A nanobody against a Latilactobacillus bacteriocin immunity protein

The target, a bacteriocin immunity protein from Latilactobacillus (possibly one domain of it): MMFVELEEKNKLASDQGLLNILRLIEVALSDPQVAADYQLATHLNKGAAAVKNGYLDSQCRNDYQQAINYFLMVNGFKVSPALIQLMSL

The starting binder, a 122-residue nanobody: EVQLVESGGGLVQPGGSLRLSCAASGFTFSNYYMSWVRQAPGKGLEWIGEILLKGLVIYNPSLKSLVTISRDNSKNTLYLQMNSLRAEDTATYYCTALSVENAVTGSGMEYWGQGTTVTVSS

The two are predicted to dock like this:
């Protein structure tokens, strides 16, 4: 069995940044608290759909980042680490 | 102990088809992002694609029309179907497994199999 650093694999694919965003959205939505928040789940699903279509524009990114920001204000630090990563992407 | 074992490689004629398998053990298969990567002799690694937890597949755009990735969580197995094979598809093919935790952190290691060799004869 062989180990390779995740960053090295990410350099192999032309859309690895978008793939990473899609993975993080999927992980975030697996948290029942996130999935139950209609505003956040709606914007995350729109972001996922955009990535699946090969492009995530700045408006779509701003939309889910704003929804994440509001969710954090209401729910505090008991949030999915995936949401925190999505704020920096 | 985590193990990824690729199989199904061999010699195939140009224009032919081949299905590769990757048998996984030692982790909860349905919670891992699974990928295929290949390396032609004397060349660098080339990412083929990744299947996500709910079954969506993202492909290398250059290879999208030539390959199909699928998974069977009941058998802990990842598949790569390849069609219309050409000499340039000669390579060692690796499966990889990325945990949800490492995907979230954006760092760390993913597991790689030992590879299976596909040779497309002229």
């Amino acid at each position: 069995m062989m180990f390779v650093e995740l960053e090295e694999k990410n350099k192999l694919a032309s859309d690895q940044g978008l793939l990473n965003i899609l993975r993080l959205i999927e992980v975030a939505l697996s948290d029942p608290q996130v999935a139950a928040d209609y505003q956040l789940a709606t914007h995350l699903n729109k972001g996922a759909a955009a990535v699946k279509n090969g492009y995530l524009d700045s408006q779509c990114r701003n939309d889910y980042q704003q929804a994440i920001n509001y969710f954090l204000m209401v729910n505090g630090f008991k949030v999915s680490p995936a949401l925190i990563q999505l704020m920096s992407l | 102990e985590v193990q990824l074992v690729e199989s199904g490689g061999g010699l195939v004629q140009p224009g032919g088809s081949l299905r590769l398998s990757c048998a996984a053990s030692g982790f909860t298969f349905s919670n891992y992002y699974m990928s295929w990567v290949r390396q032609a002799p004397g060349k660098g690694l080339e990412w083929i694609g990744e299947i996500l937890l709910k079954g969506l597949v993202i492909y290398n755009p250059s290879l999208k029309s030539l390959v199909t990735i699928s998974r069977d969580n009941s058998k802990n197995t990842l598949y790569l179907q390849m069609n219309s094979l050409r000499a340039e598809d000669t390579a060692t093919y690796y499966c990889t497994a990325l945990s949800v935790e490492n995907a979230v952190t954006g760092s760390g290691m993913e597991y790689w199999g030992q590879g299976t060799t596909v040779t497309v004869s002229s």

The site was largely helical and centred on target Leu19, Leu22, Arg23 and Glu26. At the start, binder Glu50 formed a salt bridge with target Arg23, while binder Tyr33 hydrogen-bonded to that arginine's backbone and to target Glu26. The binder's CDR2 lay along target Leu19, Leu22 and Glu26, its CDR3 reached target Val27, Pro81 and Ala82, and its framework covered target Leu12. Numbering is sequential along each chain and follows no antibody scheme. All structures and outcomes here are predictions, with no measurements behind them. Each design was made from the template, meaning the best design up to that point.

It seemed that L56I+L98P+N102G+E110P, when placed in the starting binder, was very unfavorable to predicted binding. Binder Leu56 had rested against target Lys52, and binder Leu98 against target Arg23. The variant could not be placed reliably on the target. Two prolines may have distorted CDR3, but no mutation could be singled out, and none was kept.

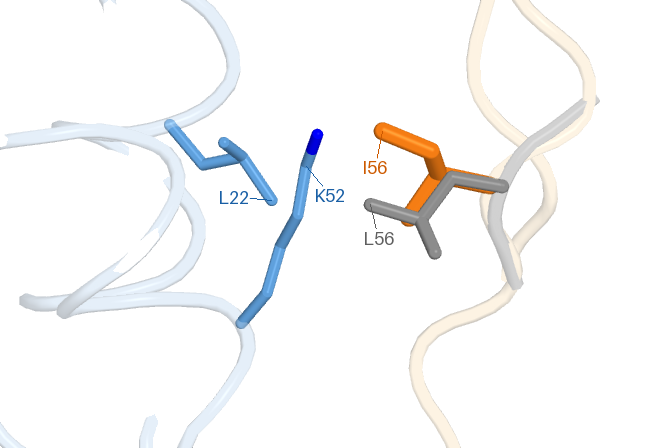
L56I overlaid on the template's pose, with the old side chain in gray, the new one in orange, and target Leu22 and Lys52 in blue. Each close-up shows one of several predicted models, with close polar atoms joined by dashes; the text goes by what most predictions agree on, which may be fewer bonds.

Under A103V, the predicted affinity moved upward, and this design became the template. In CDR3, Ala103 had only grazed target Asn20, Arg23 and Leu24, whereas valine packed against the latter two. Its extra methyl groups probably filled space beside the leucine and the nonpolar stem of the arginine, outweighing binder Val104's lost contacts with target Leu24 and Ala82.

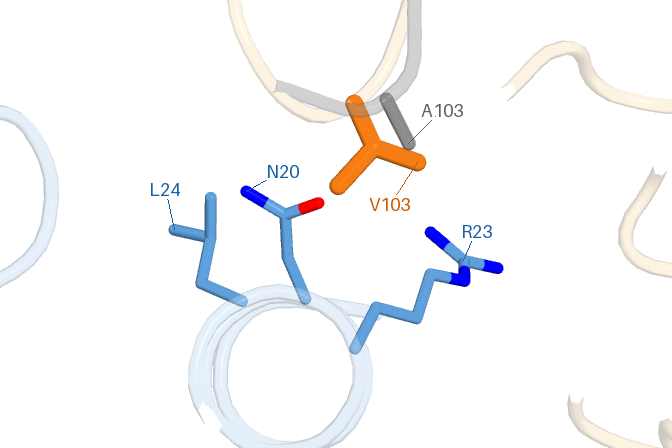
A103V beside target Asn20, Arg23 and Leu24.

The L52R+L53H+L98D+V104M variant's modelled engagement with the target faded sharply, and it was discarded. In the template, binder Leu52 and Leu53 had met target Glu26, binder Leu98 target Arg23, and binder Val104 target Pro81 and Gln85. Although the new arginine and aspartate might appear to complement the target's charges, no dependable pose emerged. Disturbing so much nonpolar packing at once may have cost more than charge pairing could return.

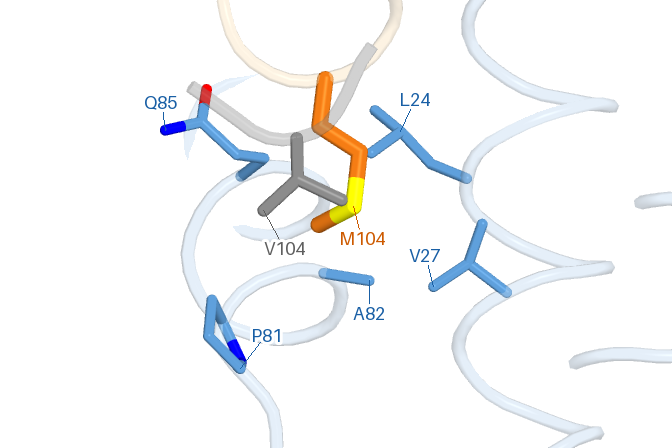
V104M overlaid on the template's pose, with target Leu24, Val27, Pro81, Ala82 and Gln85.

With Y33F+L53N+L56F+I58E in place, computed binding was weaker than for the template, which was retained. Lacking a hydroxyl, Phe33 in CDR1 still leaned on target Arg23 but made none of tyrosine's hydrogen bonds. Binder Asn53 scarcely reached target Glu26, and binder Glu58 gave up target Leu22, which binder Phe56 picked up. The pose shifted, trading framework contacts with target Glu8 and Leu12 for new contacts with target Phe3 and Lys9. The missing hydrogen bonds were a plausible cause, though not an isolated one.

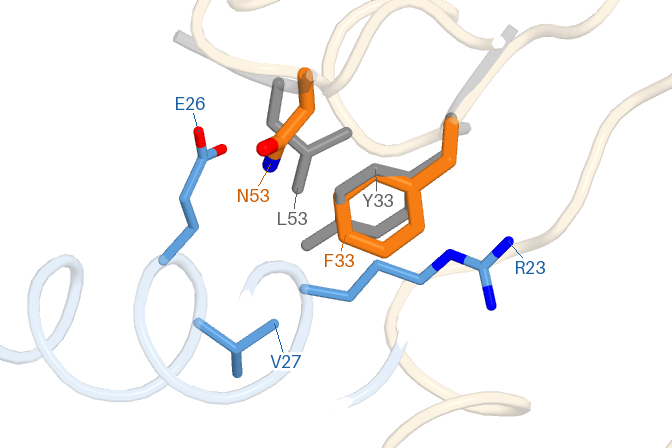
Y33F and L53N with target Arg23, Glu26 and Val27.

Placed in the template, L52F appeared favorable to predicted binding and was carried forward. Leu52 in CDR2 had touched target Leu22 and Glu26, and phenylalanine extended that reach to target Leu19 and Arg23. Binder Tyr33 also gained packing against target Glu26. The broad ring presumably covered this helical face well enough to offset the loss of backbone hydrogen bonds from binder Leu53 and Lys54 to target Glu26.

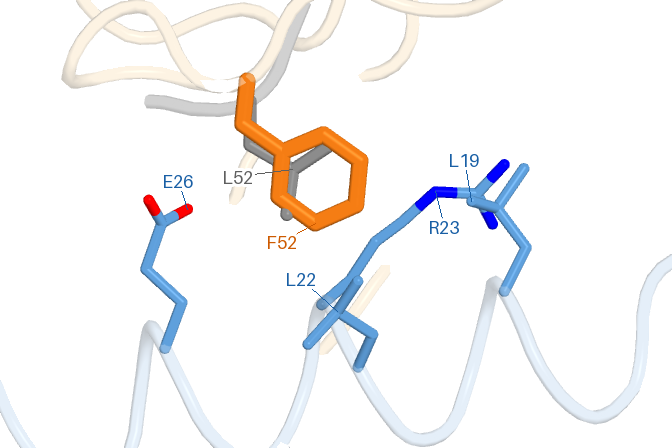
L52F among target Leu19, Leu22, Arg23 and Glu26.

Under F52N, the binder's expected affinity moved downward, so phenylalanine stayed. Asparagine made a hydrogen bond to target Glu26 but no longer reached target Leu19, Leu22 or Arg23, and binder Tyr33 lost its packing against the glutamate. At this position a polar bond appeared to be worth less than wide nonpolar coverage.

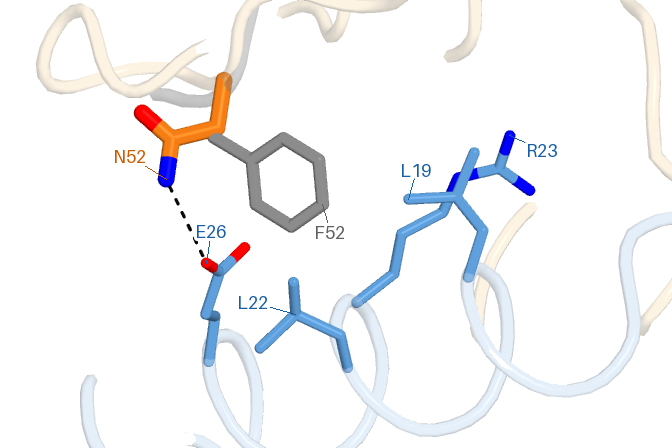
F52N among target Leu19, Leu22, Arg23 and Glu26.

The T105R variant's predicted engagement with the target remained steady, and the template was unchanged. Thr105 in CDR3 had only brushed target Gln85, and arginine found no lasting partner, which suggested a position at the rim of the interface.

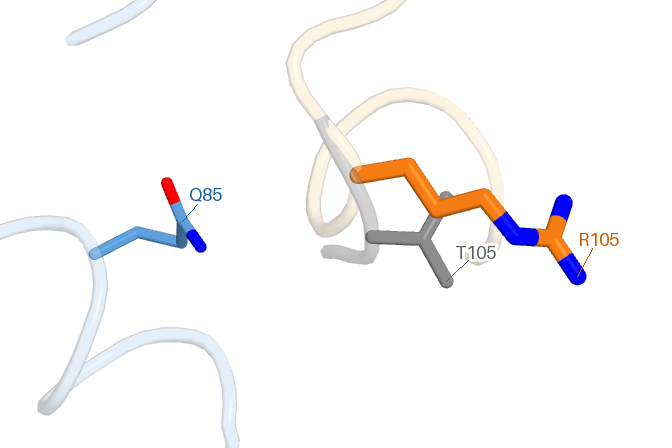
T105R near target Gln85.

With S107N in place, modelled binding was about the same as for the template, and the design was not adopted. Neither serine nor asparagine at this CDR3 position held a stable contact with the target. Binder Gln114 lost touch with target Met1 at no evident cost.

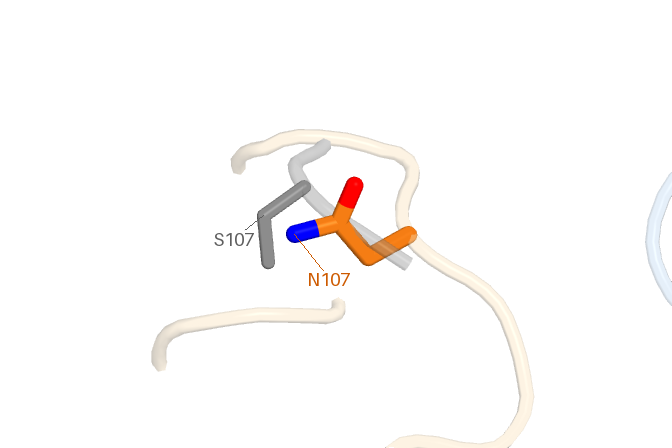
S107N, with no target residue near enough to be drawn.

It seemed that E50V was very unfavorable to predicted binding, and it was rejected. Glu50 in CDR2 had packed against target Leu19 and formed the salt bridge with target Arg23. With valine, no convincing pose was found. Because this mutation came alone, it pointed directly to the glutamate: a short, uncharged side chain probably left the arginine without a counter-charge in the middle of the interface.

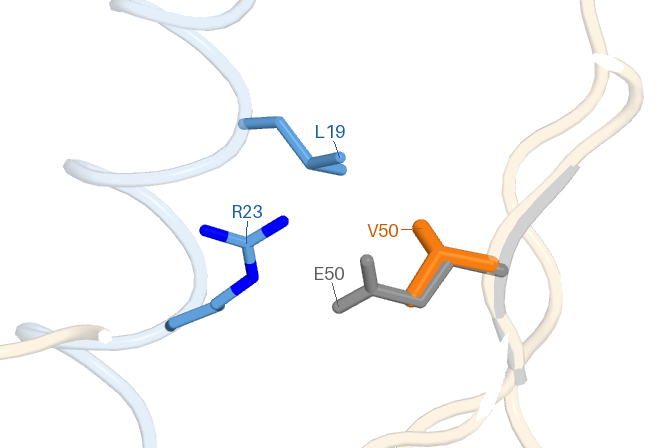
E50V overlaid on the template's pose, with target Leu19 and Arg23.

Under L53I+S107N+G108T+E110A, the computed affinity rose, and all four mutations entered the template. The new side chains did little directly: binder Ile53 only skimmed target Glu26, where leucine had packed, binder Thr108 just reached target Ala13, and binder Asn107 and Ala110 had no steady partners. Elsewhere, binder Lys54 regained its backbone hydrogen bond to target Glu26 and packed against it, while binder Val104 recovered target Ala82. The loops may have settled more favorably, but the credit could not be divided among the mutations.

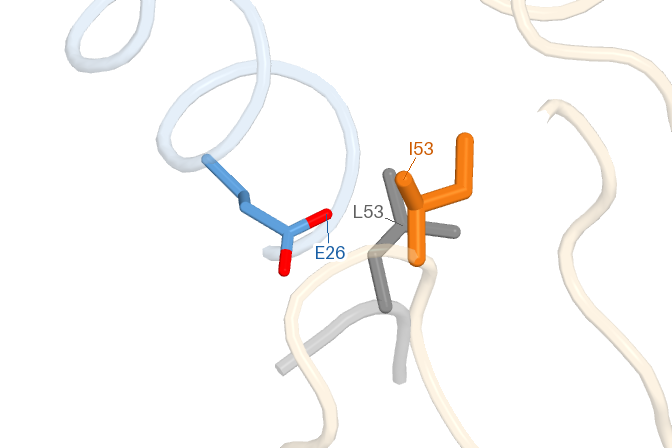
L53I beside target Glu26.

The T105Q variant's engagement with the target was predicted to hold steady, and threonine was kept. Glutamine, like threonine, made only glancing contact with target Gln85. Together with the arginine result, this suggested that a longer polar side chain had little to gain at binder position 105.

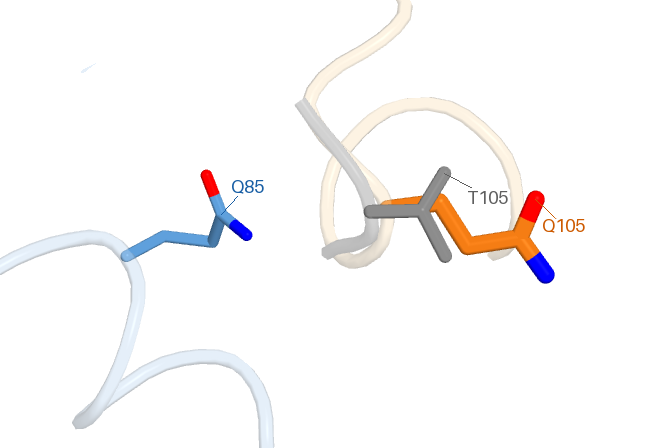
T105Q near target Gln85.

With Y32S+I53L+T105R+T108G in place, predicted binding was weaker than for the template, and the design was set aside. Binder Leu53 packed against target Glu26 again, binder Gly108 lost the light touch on target Ala13, and binder positions 32 and 105 stayed peripheral. Hydrogen bonds from binder Lys54 to target Glu26 and from binder Gln39 to target Glu8 disappeared, as did packing between binder Leu45 and target Val4. These indirect losses may have explained the decline, though which mutation caused them was unclear.

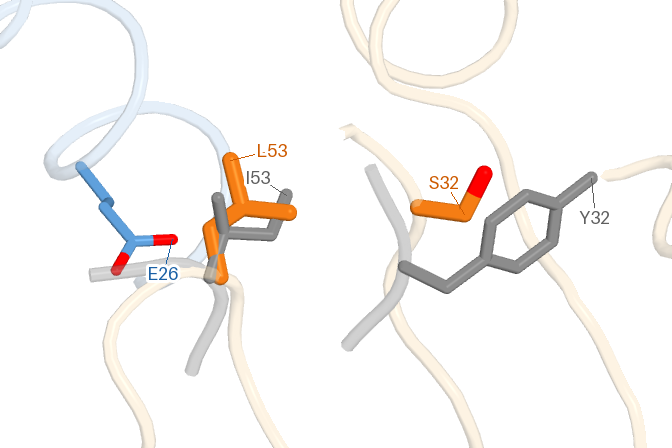
I53L and Y32S with target Glu26.

Placed in the template, F52K appeared strongly unfavorable to modelled binding and was dropped. The ring had spanned target Leu19, Leu22, Arg23 and Glu26, while the lysine variant had no reliable placement. Lysine could in principle pair with the glutamate, but it would also bring a positive charge beside the arginine and the leucines, probably a poor exchange for aromatic packing.

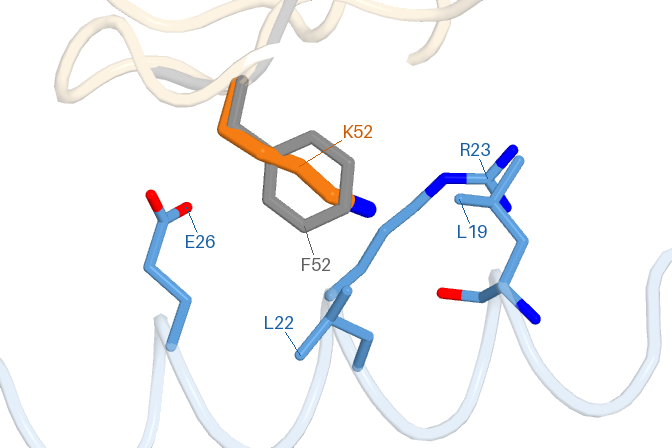
F52K overlaid on the template's pose, with target Leu19, Leu22, Arg23 and Glu26.

Under I53L, the predicted affinity hardly moved, and isoleucine stayed. Leucine packed against target Glu26 while binder Lys54 ceased to, and binder Met109 gained contact with target Leu6. The two isomers seemed interchangeable here, so this swap alone was unlikely to explain either the earlier gain or the earlier loss in which it had taken part.

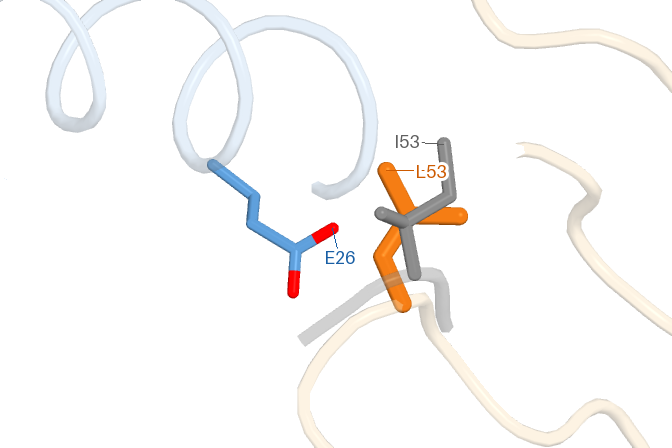
I53L beside target Glu26.

The Y33W+K54Y+V100Y+T105L variant's computed engagement with the target faded greatly, leaving the template as it was. Locally much survived: binder Trp33 and Tyr54 hydrogen-bonded to target Glu26, the latter through its backbone, and binder Tyr100 still met target Val27. However, the hydrogen bond from binder position 33 to the backbone of target Arg23 was gone, the pose shifted, and the framework lost contacts with target Val4, Glu8 and Leu12. The added aromatic bulk may have tilted the nanobody out of its seat.

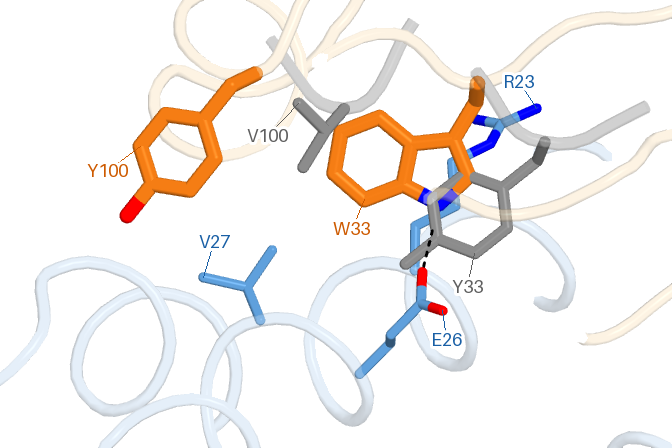
Y33W and V100Y with target Arg23, Glu26 and Val27.

With F52M+I53M+L98W+T108V in place, expected binding was far weaker than for the template, and none of the mutations was kept. Binder Phe52 and Leu98 had both lain against target Arg23, while binder Ile53 and Thr108 had made only marginal contacts. The variant gave no trustworthy pose, so losing the ring at 52 and crowding at 98 remained possible explanations only.

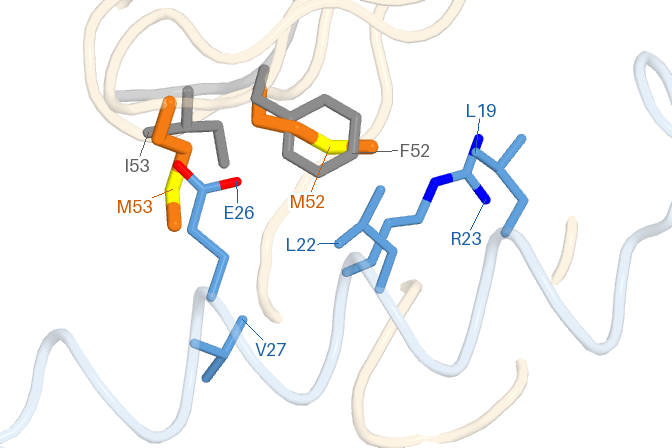
F52M and I53M overlaid on the template's pose, with target Leu19, Leu22, Arg23, Glu26 and Val27.

The best design overall carried L52F+L53I+A103V+S107N+G108T+E110A. It was predicted to bind far better than the starting nanobody, with moderate confidence in the modelled interface.

Its sequence: EVQLVESGGGLVQPGGSLRLSCAASGFTFSNYYMSWVRQAPGKGLEWIGEIFIKGLVIYNPSLKSLVTISRDNSKNTLYLQMNSLRAEDTATYYCTALSVENVVTGNTMAYWGQGTTVTVSS

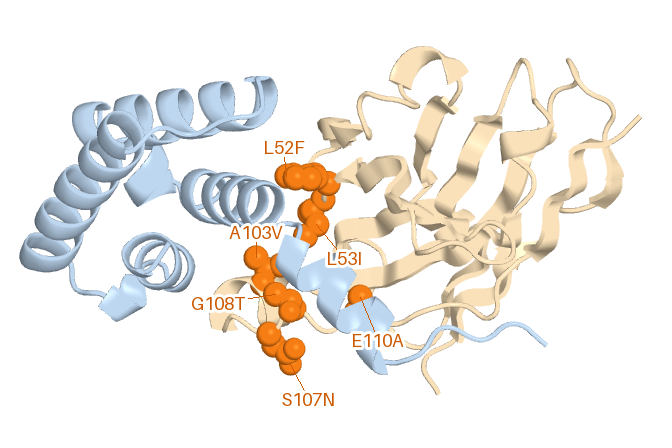
The final complex, with the target in pale blue, the binder in pale orange, and side chains that differ from the start as orange spheres.

The predictions favored a binder that gave target Arg23 and Glu26 polar partners and surrounded them with nonpolar packing. The clearest evidence was for glutamate at binder position 50 to pair with the arginine, phenylalanine at 52 to span the face from target Leu19 to Glu26, and valine at 103 against target Arg23 and Leu24. Binder Tyr33, with its hydrogen bonds, and binder Leu98 also looked worth keeping, although they were changed only alongside other residues. Support came from the backbone of binder Lys54 at target Glu26, binder Val100 and Val104 around target Val27, and the framework over target Val4, Glu8 and Leu12. Binder positions 53, 105 and 107 tolerated the single mutations tried. The predictions disfavored removing the charge at 50, placing a polar or charged residue at 52, and combinations that put prolines into CDR3 or added aromatic bulk at 33, 98 or 100.